Mutating a nanobody against an archaeal flagella protein

The target is an archaeal flagella protein FlaD/E domain-containing protein from Halobacteria, possibly just one domain of it.

Target sequence: MSAEGEDRDARIEALGDRAREERERFDPPSDPDERALSYLREGLWPVLAVYIEARSSGERLSRAEHAALEDALNEWLELYALCYGVGIDSEFSVRETAELFVETHNIRDTAQLLTHVPARR

Starting nanobody, numbered sequentially: EVQLVESGGGLVQAGGSLRLSCAASGSLFSLSDMRWYRQAPGKQRELVASITSGGSTNYVDSVKGRFTISRDNAENTLYLQMNSLKPEDTAVYYCWDAWLSKVFGEYWGQGTQVTVSS

Predicted starting complex, target first:
Amino acid sequence: MSAEGEDRDARIEALGDRAREERERFDPPSDPDERALSYLREGLWPVLAVYIEARSSGERLSRAEHAALEDALNEWLELYALCYGVGIDSEFSVRETAELFVETHNIRDTAQLLTHVPARR
Amino acid sequence: EVQLVESGGGLVQAGGSLRLSCAASGSLFSLSDMRWYRQAPGKQRELVASITSGGSTNYVDSVKGRFTISRDNAENTLYLQMNSLKPEDTAVYYCWDAWLSKVFGEYWGQGTQVTVSS
């Protein structure tokens, strides 16, 4: 395994790249809930995991790493909302998102509370 | 990729020992509370033992003194050492990961069968 800093940078870059690739080929899903959950589990969660891991280890994220994580986070939240036919200009902080996730104990509830997509009930 | 893979089960005589393993991937294992559950045929899944991310353990009364839960954070692996096994311990054993439960709601691997013959 490469140095933790190099490994982390590659993970962050990959998450952003995957989101942009997914956006380019996005096609409205027949089952919005299923696709939206896959974006949360495969995109949003890995972003939050990088942040939580760094925070718990006492390592500081560089300004560039923090910005890249937030860019990736918001790309995945925009993809999540698109599953329901909603375009958002997502600018949430990774810190606030992680704190909400810890509080709700649920990644889907976190995304819904942040974006208000879809309307609950 | 997210996965919980239990192993180490088998057929053993009463009084014998087995060591179960659970390999976790796609989780924040070192930061996760972990548990072992078991499910006997026709019964509900029940807690057996728990271990916090900080290493504190807890056991249900029926296994205290016989079972030991432990973790290896370097290998992302949870263990259950089972000694003095009884026929009543016969079940499929499952591990549980707190972070994965937050992401998936309810997430179980295939489990590992433990069969204790009298």
């Amino acid at each position: 395994m490469s140095a933790e800093g190099e490994d982390r940078d590659a993970r962050i870059e990959a998450l952003g790249d995957r989101a942009r690739e997914e956006r380019e080929r996005f096609d409205p899903p027949s089952d919005p809930d299923e696709r939206a959950l896959s974006y949360l589990r495969e995109g949003l969660w890995p972003v939050l995991a990088v942040y939580i891991e760094a925070r718990s280890s006492g390592e500081r994220l560089s300004r560039a790493e923090h910005a890249a994580l937030e860019d990736a986070l918001n790309e995945w939240l925009e993809l999540y909302a698109l599953c329901y036919g909603v375009g958002i200009d997502s600018e949430f902080s990774v810190r606030e998102t992680a704190e909400l996730f810890v509080e709700t104990h649920n990644i889907r509830d976190t995304a819904q509370l942040l974006t208000h997509v879809p309307a609950r009930r | 990729e997210v996965q919980l893979v239990e192993s180490g089960g088998g057929l053993v005589q009463a009084g014998g020992s087995l060591r179960l393993s659970c390999a976790a991937s796609g989780s924040l294992f070192s930061l996760s509370d972990m548990r072992w559950y078991r499910q006997a045929p026709g019964k509900q899944r029940e807690l057996v033992a728990s271990i916090t991310s900080g290493g504190s353990t807890n056991y249900v009364d029926s296994v205290k003194g016989r079972f030991t839960i432990s973790r290896d954070n370097a290998e992302n692996t949870l263990y259950l050492q089972m000694n003095s096994l009884k026929p009543e311990d016969t079940a499929v054993y499952y591990c549980w990961d707190a972070w994965l439960s937050k992401v998936f709601g309810e997430y179980w691997g295939q489990g590992t069968q433990v069969t204790v013959s009298s």

All structures and outcomes here are computational predictions, not experimental measurements.

What do L31→I and V103→L do to the starting design, our first reference? The nanobody's L31, in CDR1, rests on target S56, while its V103, in CDR3, lies against target R41 and W45.

Result: The modelled interaction gets much weaker, and no reliable pose emerges. Both mutations keep the side chain hydrophobic, which suggests that shape matters at one or both sites.

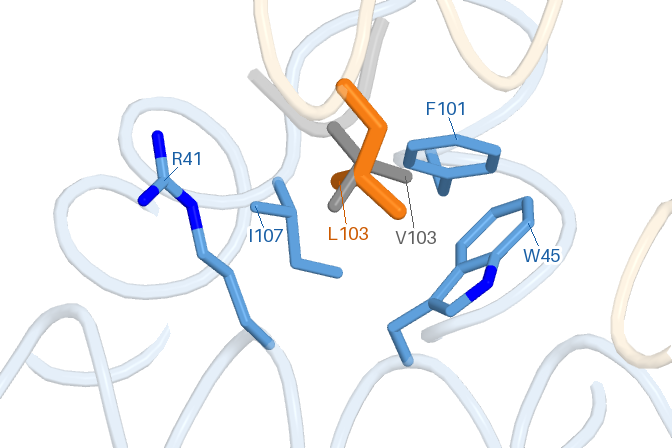
V103→L beside target R41, W45, F101 and I107, with the old side chain in gray, the new one in orange and the target in blue. Each close-up shows one of several predicted models, with close polar atoms joined by dashes; the text counts only contacts that most of the models share.

How does the nanobody respond to G26→D and F104→W? The backbone of G26, in CDR1, hydrogen bonds to target W45. F104, in CDR3, meets target R41 through both packing and a backbone hydrogen bond.

Result: This pair is expected to enhance affinity greatly, and it becomes the reference. D26 only grazes target W45. W104 lies against target R41, and the backbone bond to that arginine now comes from nanobody V103. Tryptophan's broad ring suits an arginine partner and is the likelier source of the gain, though neither mutation is tested alone.

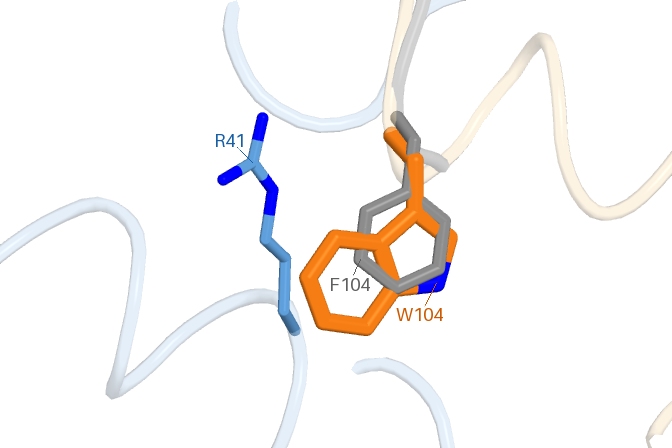
F104→W next to target R41.

What happens with two aromatics in CDR1, L28→Y and L31→F? L28 sits against W45, A49, I52 and E53 on a target helix, and L31 touches S56 further along it.

Result: The variant is expected to be a far weaker binder, with no dependable pose. The rings may be too bulky for this helix face, particularly at position 28, where leucine already meets several target residues.

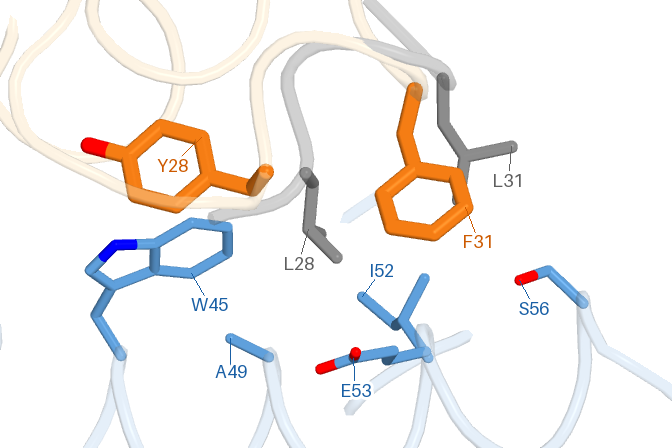
L28→Y and L31→F laid onto the reference pose, with target W45, A49, I52, E53 and S56.

What about V103→Y with W104→E? Nanobody V103 nestles against target R41, W45 and F101 and bonds to R41 through its backbone. W104 leans on the same arginine.

Result: A large loss of affinity is predicted, and the nanobody cannot be placed with confidence. Glutamate could in principle pair with arginine, but it gives up the ring's broad surface, and tyrosine may crowd the space that valine fills.

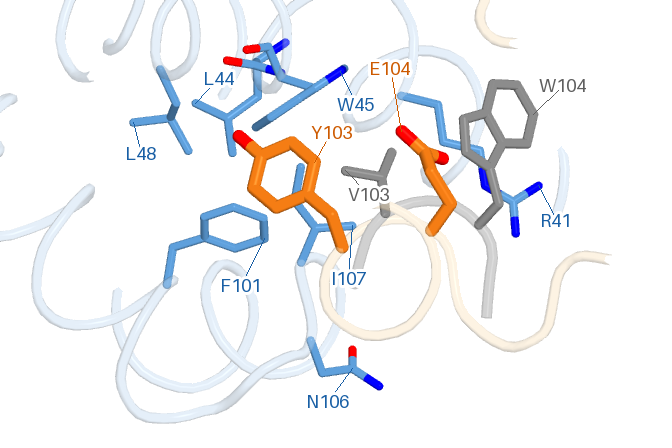
V103→Y and W104→E laid onto the reference pose, near target R41, W45, F101 and I107.

Where do S27→V and W99→L take the design? S27, in CDR1, just brushes target A49. W99, in CDR3, covers a hydrophobic patch made of target W45, I52, F101 and V102.

Result: The modelled interaction gets weaker. V27 makes no lasting contact, and L99 only skims target F101. Nanobody K102 leaves target H105 and hydrogen bonds to the backbone of target F101, V102 and T104. Leucine is probably too small to span the patch, and the lysine's new bonds do not appear to compensate.

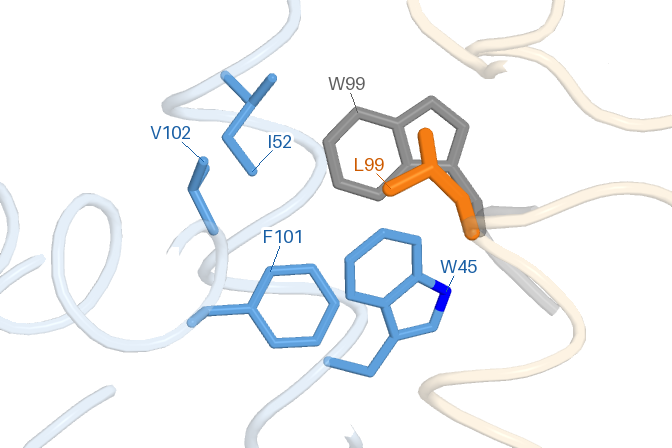
W99→L among target W45, I52, F101 and V102.

How do S27→Y and L31→E fare? These CDR1 residues lie along the target helix, S27 in faint contact with A49 and L31 against S56.

Result: The pair is expected to reduce affinity sharply, and no trustworthy pose is found. Glutamate at 31 would bring a negative charge near target E53, which could be repulsive, although the large ring at 27 may also interfere.

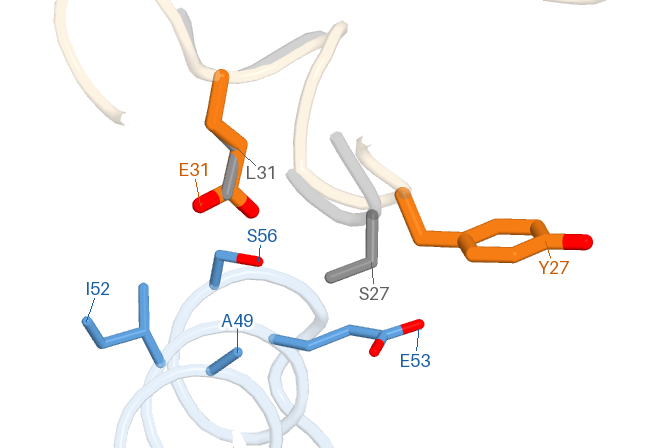
S27→Y and L31→E laid onto the reference pose, with target A49, I52, E53 and S56.

What follows from two leucines in CDR3, K102→L and V103→L? Nanobody K102 lies on target F101 and H105 and shares a backbone-to-backbone hydrogen bond with target I107. V103 contacts target R41, W45 and F101.

Result: Predicted affinity falls steeply, leaving no reliable pose. Leucine at 103 has now appeared twice with this outcome, hinting that the site has little spare room. Losing the lysine could contribute too.

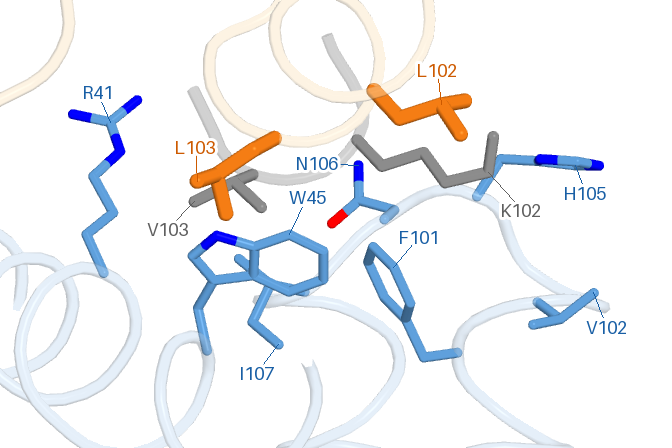
K102→L and V103→L with target R41, W45, F101, H105 and I107.

What is the effect of D26→G and K102→Y? The first restores the original glycine in place of an aspartate that scarcely reaches target W45. The second replaces the lysine lying on target F101 and H105.

Result: This design is expected to be a stronger binder and takes over as the reference. Y102 keeps the lysine's packing and its backbone bond to target I107, and adds a hydrogen bond to target H105. G26 has no consistent contact, and nanobody L28 slips off target I52. An aromatic ring beside phenylalanine and histidine is a plausible source of the gain, though removing the aspartate may play a part.

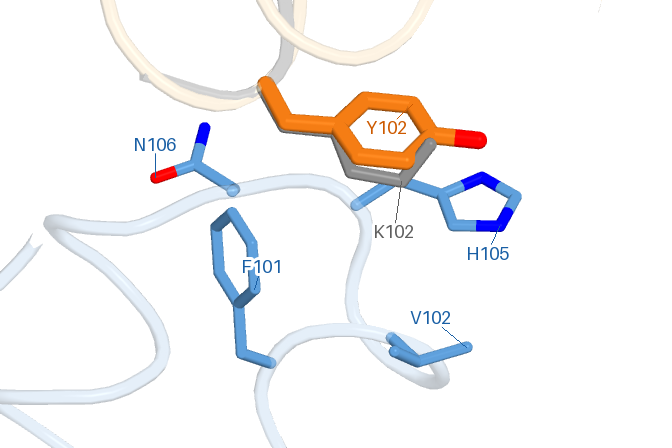
K102→Y beside target F101, V102, H105 and N106.

How does CDR3 take Y102→L and V103→I? The nanobody's Y102 engages target F101, H105 and I107, and its V103 fits against target R41, W45 and F101.

Result: The modelled interaction becomes far weaker, with no convincing pose. Isoleucine adds only one carbon to valine, so either position 103 is very tight or the loss of the neighbouring ring does much of the damage.

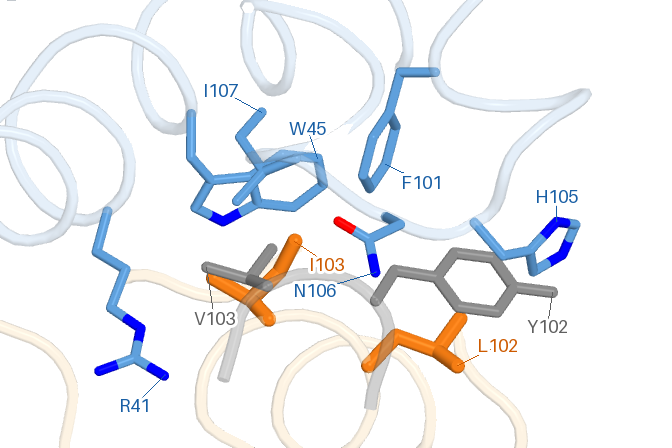
Y102→L and V103→I near target R41, W45, F101, H105 and I107.

What comes of L28→Y together with Y102→R? Nanobody L28 currently touches target W45, A49 and E53, while Y102 rests on target F101 and hydrogen bonds to H105.

Result: Much weaker binding is expected, and the pose is uncertain. Tyrosine at 28 has accompanied this outcome both times it has appeared, consistent with crowding against the helix. Arginine may also be a poor substitute for the ring at 102.

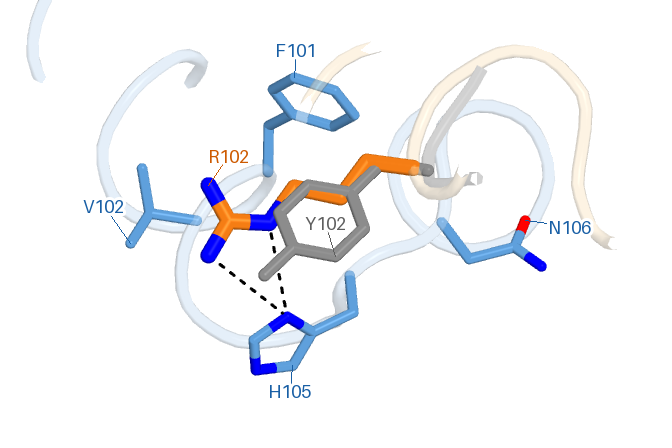
Y102→R with target F101, V102, H105 and N106.

What if Y102→L is paired with S27→A? Nanobody S27 has no regular contact with the target in this reference. Y102 packs against target F101 and H105, with hydrogen bonds to H105 and the I107 backbone.

Result: These mutations are expected to reduce affinity substantially. L102 still lies on target F101 and H105, but both hydrogen bonds are gone, and A27 merely brushes target A49. With so little changing at 27, the likely lesson is that hydrophobic contact alone is not enough at 102.

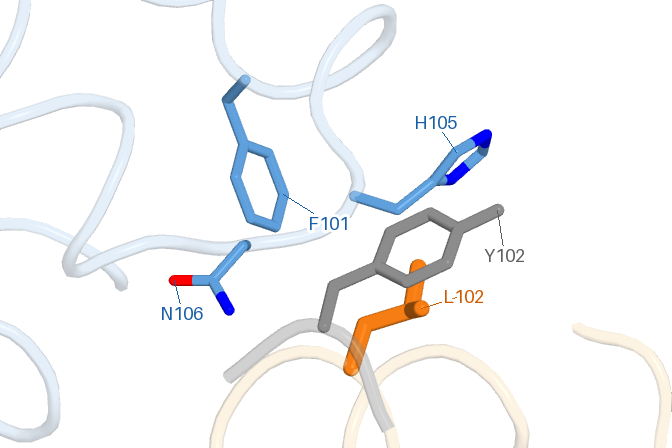
Y102→L beside target F101, H105 and N106.

How do L31→F and Y102→D compare with the reference? Nanobody L31 touches target I52 and S56, and Y102 holds its place against target F101, H105 and I107.

Result: The variant is expected to be a weaker binder. F31 lies on target E53, S56 and S57, and nanobody L28 regains target I52. D102 keeps all of the tyrosine's contacts, including both hydrogen bonds, so the contacts offer no clear explanation. Aspartate's smaller surface or the cost of partly burying its charge might be responsible.

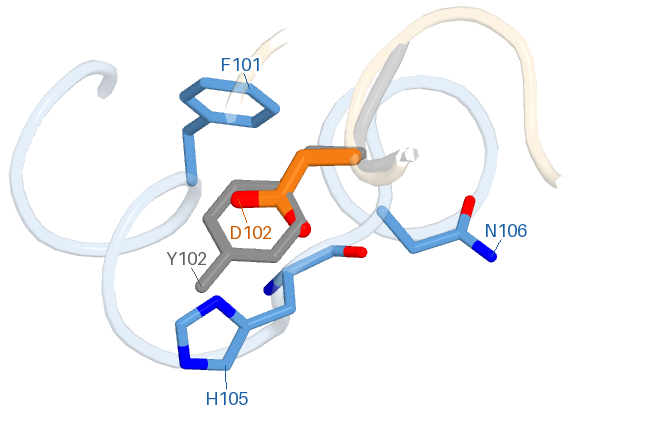
Y102→D beside target F101, H105 and N106.

What do L28→I and A98→D bring? Nanobody L28 lies against target W45, A49 and E53. A98, in CDR3, makes no consistent contact with the target.

Result: The modelled interaction gets stronger, and both mutations pass into a new reference. I28 keeps the leucine's partners and also reaches target I52. Nanobody G26 recovers its backbone bond to target W45, while Y102 loses its hydrogen bond to target H105. Isoleucine's branching may fit the helix better. D98 stays clear of the target, but an indirect effect on the loop cannot be excluded.

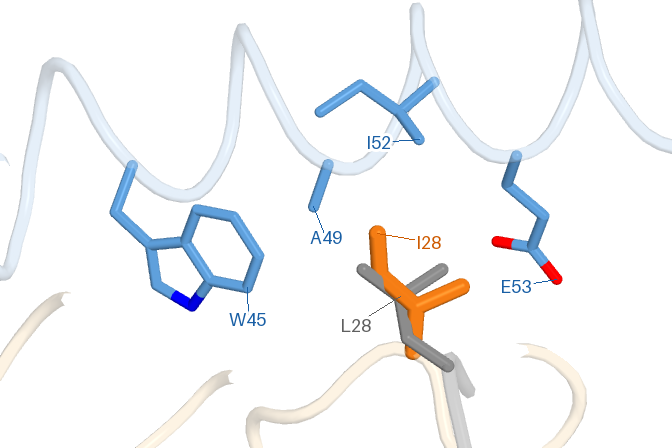
L28→I against target W45, A49, I52 and E53.

What happens with two polar side chains, L31→T and Y102→Q? Nanobody L31 rests on target S56. Y102 lies on target F101 and H105 and bonds to the I107 backbone.

Result: Affinity is predicted to drop considerably. T31 hardly reaches target S56, and nanobody V103 loses contact with target F101. Q102 retains the tyrosine's partners, so the loss may reflect thinner packing at both sites.

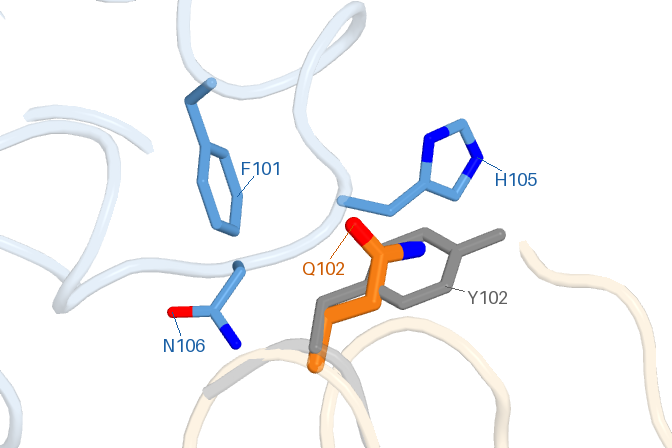
Y102→Q near target F101, H105 and N106.

How does a pair of charges, Y102→K and V103→D, play out? Nanobody Y102 covers target F101 and H105. V103 is tucked among target R41, W45, F101 and I107, with a backbone bond to R41.

Result: This is expected to be a much weaker binder, and its pose shifts. K102 keeps only target H105. D103 retains the backbone bond to target R41, contacts W45, N106 and I107, and bonds to the I107 backbone, but leaves F101.

Elsewhere, nanobody I28, L31 and W99 lose target E53, S56 and I52 respectively. I28 meets target F101, W99 meets target H105, and nanobody S30 bonds to target S56. Since lysine at 102 was compatible with the earlier pose, the likelier cause is aspartate entering a largely hydrophobic site.

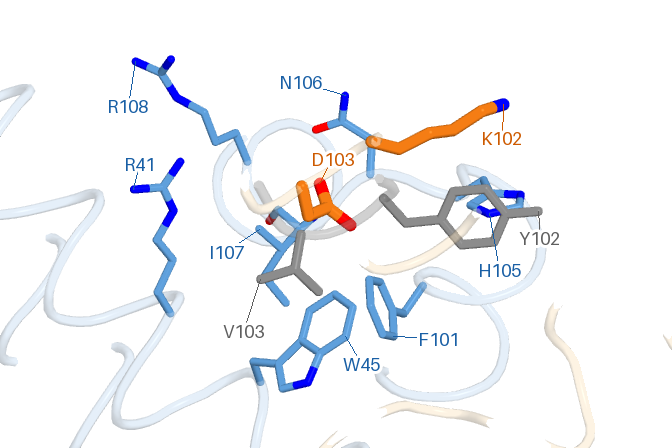
Y102→K and V103→D among target R41, W45, F101, H105, N106 and I107.

What about S27→A alongside Y102→E? Nanobody S27 now lightly touches target W45, and Y102 lies against target F101 and H105.

Result: The pair is expected to reduce affinity markedly, and no reliable pose remains. A flexible, charged side chain probably replaces the ring poorly. Still, both variants with alanine at 27 show large predicted losses, so that mutation may contribute.

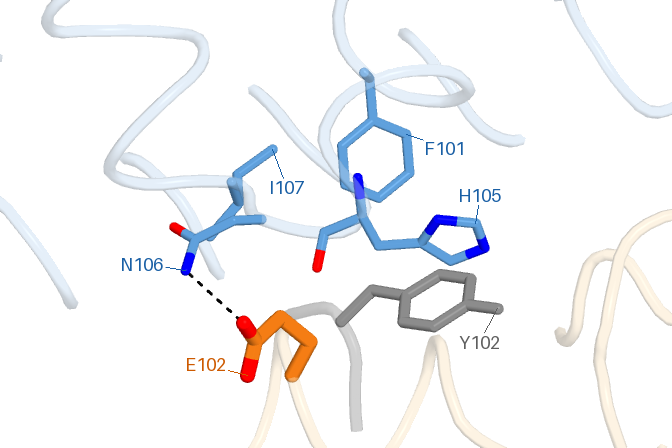
Y102→E with target F101, H105, N106 and I107.

Where do I28→T and Y102→P lead? Nanobody I28 spans target W45, A49, I52 and E53. Y102 packs against target F101 and H105 and pairs its backbone with that of target I107.

Result: The modelled interaction weakens greatly, and the nanobody has no dependable placement. Threonine offers the helix less hydrophobic surface. Proline lacks a backbone NH and restricts the loop's shape, which could disrupt the pairing with target I107.

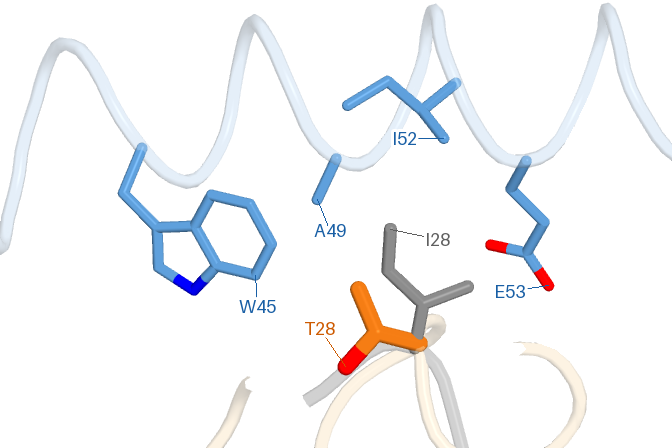
I28→T laid onto the reference pose, with target W45, A49, I52 and E53.

What do Y102→Q and W104→Y do together? Nanobody Y102 contacts target F101, H105 and I107, while W104 lies against target R41 and bonds to it through the backbone.

Result: A far weaker binder is expected. Y104 preserves both interactions with target R41, but Q102 keeps only target H105. Nanobody V103 loses target F101, as it did in the other variant with glutamine at 102. This suggests that glutamine loosens the packing around F101, though the smaller ring at 104 may add to the loss.

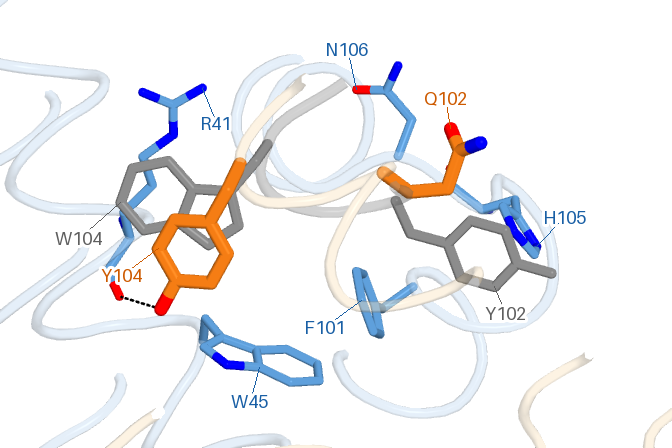
Y102→Q and W104→Y with target R41, W45, F101, H105 and N106.

The best design overall carries L28→I, A98→D, K102→Y and F104→W, with position 26 back to glycine. It is expected to be a much stronger binder than the starting nanobody, and its interface is modelled with confidence.

Final sequence: EVQLVESGGGLVQAGGSLRLSCAASGSIFSLSDMRWYRQAPGKQRELVASITSGGSTNYVDSVKGRFTISRDNAENTLYLQMNSLKPEDTAVYYCWDDWLSYVWGEYWGQGTQVTVSS

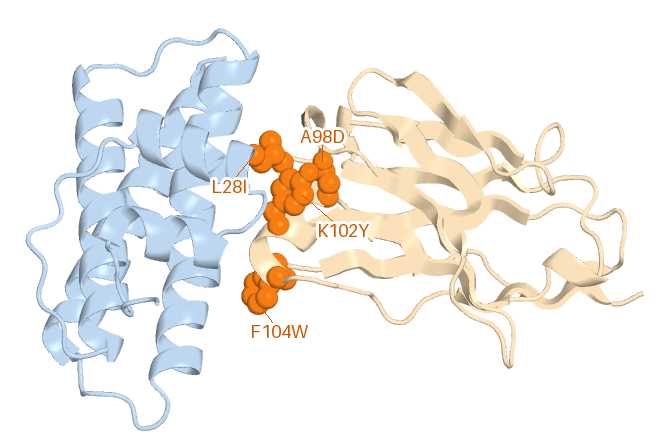
The final complex, with the target in pale blue, the nanobody in pale orange and the side chains that differ from the start as orange spheres.

So what does this target want from a binder? Every mutation came with a partner, so single-position preferences are inferences. In CDR1, the predictions favor medium-sized hydrophobic side chains along the target helix: isoleucine at 28 against W45, A49, I52 and E53, and leucine at 31 against S56. Glycine at 26 can bond to target W45 through its backbone.

In CDR3, they favor tryptophan at 99 over target W45, I52, F101 and V102, and tyrosine at 102 against target F101 and H105, its backbone paired with I107. A compact valine at 103 and tryptophan at 104 complete the interface, both packing against target R41 and bonding to it through the backbone.

The predictions argue against tyrosine or threonine at 28, shrinking the ring at 99, replacing the tyrosine at 102, and trading the tryptophan at 104 for glutamate or tyrosine. Positions 31 and 103 also look best left alone, since every variant that altered either is predicted to bind more weakly, even when the new side chain was similarly hydrophobic.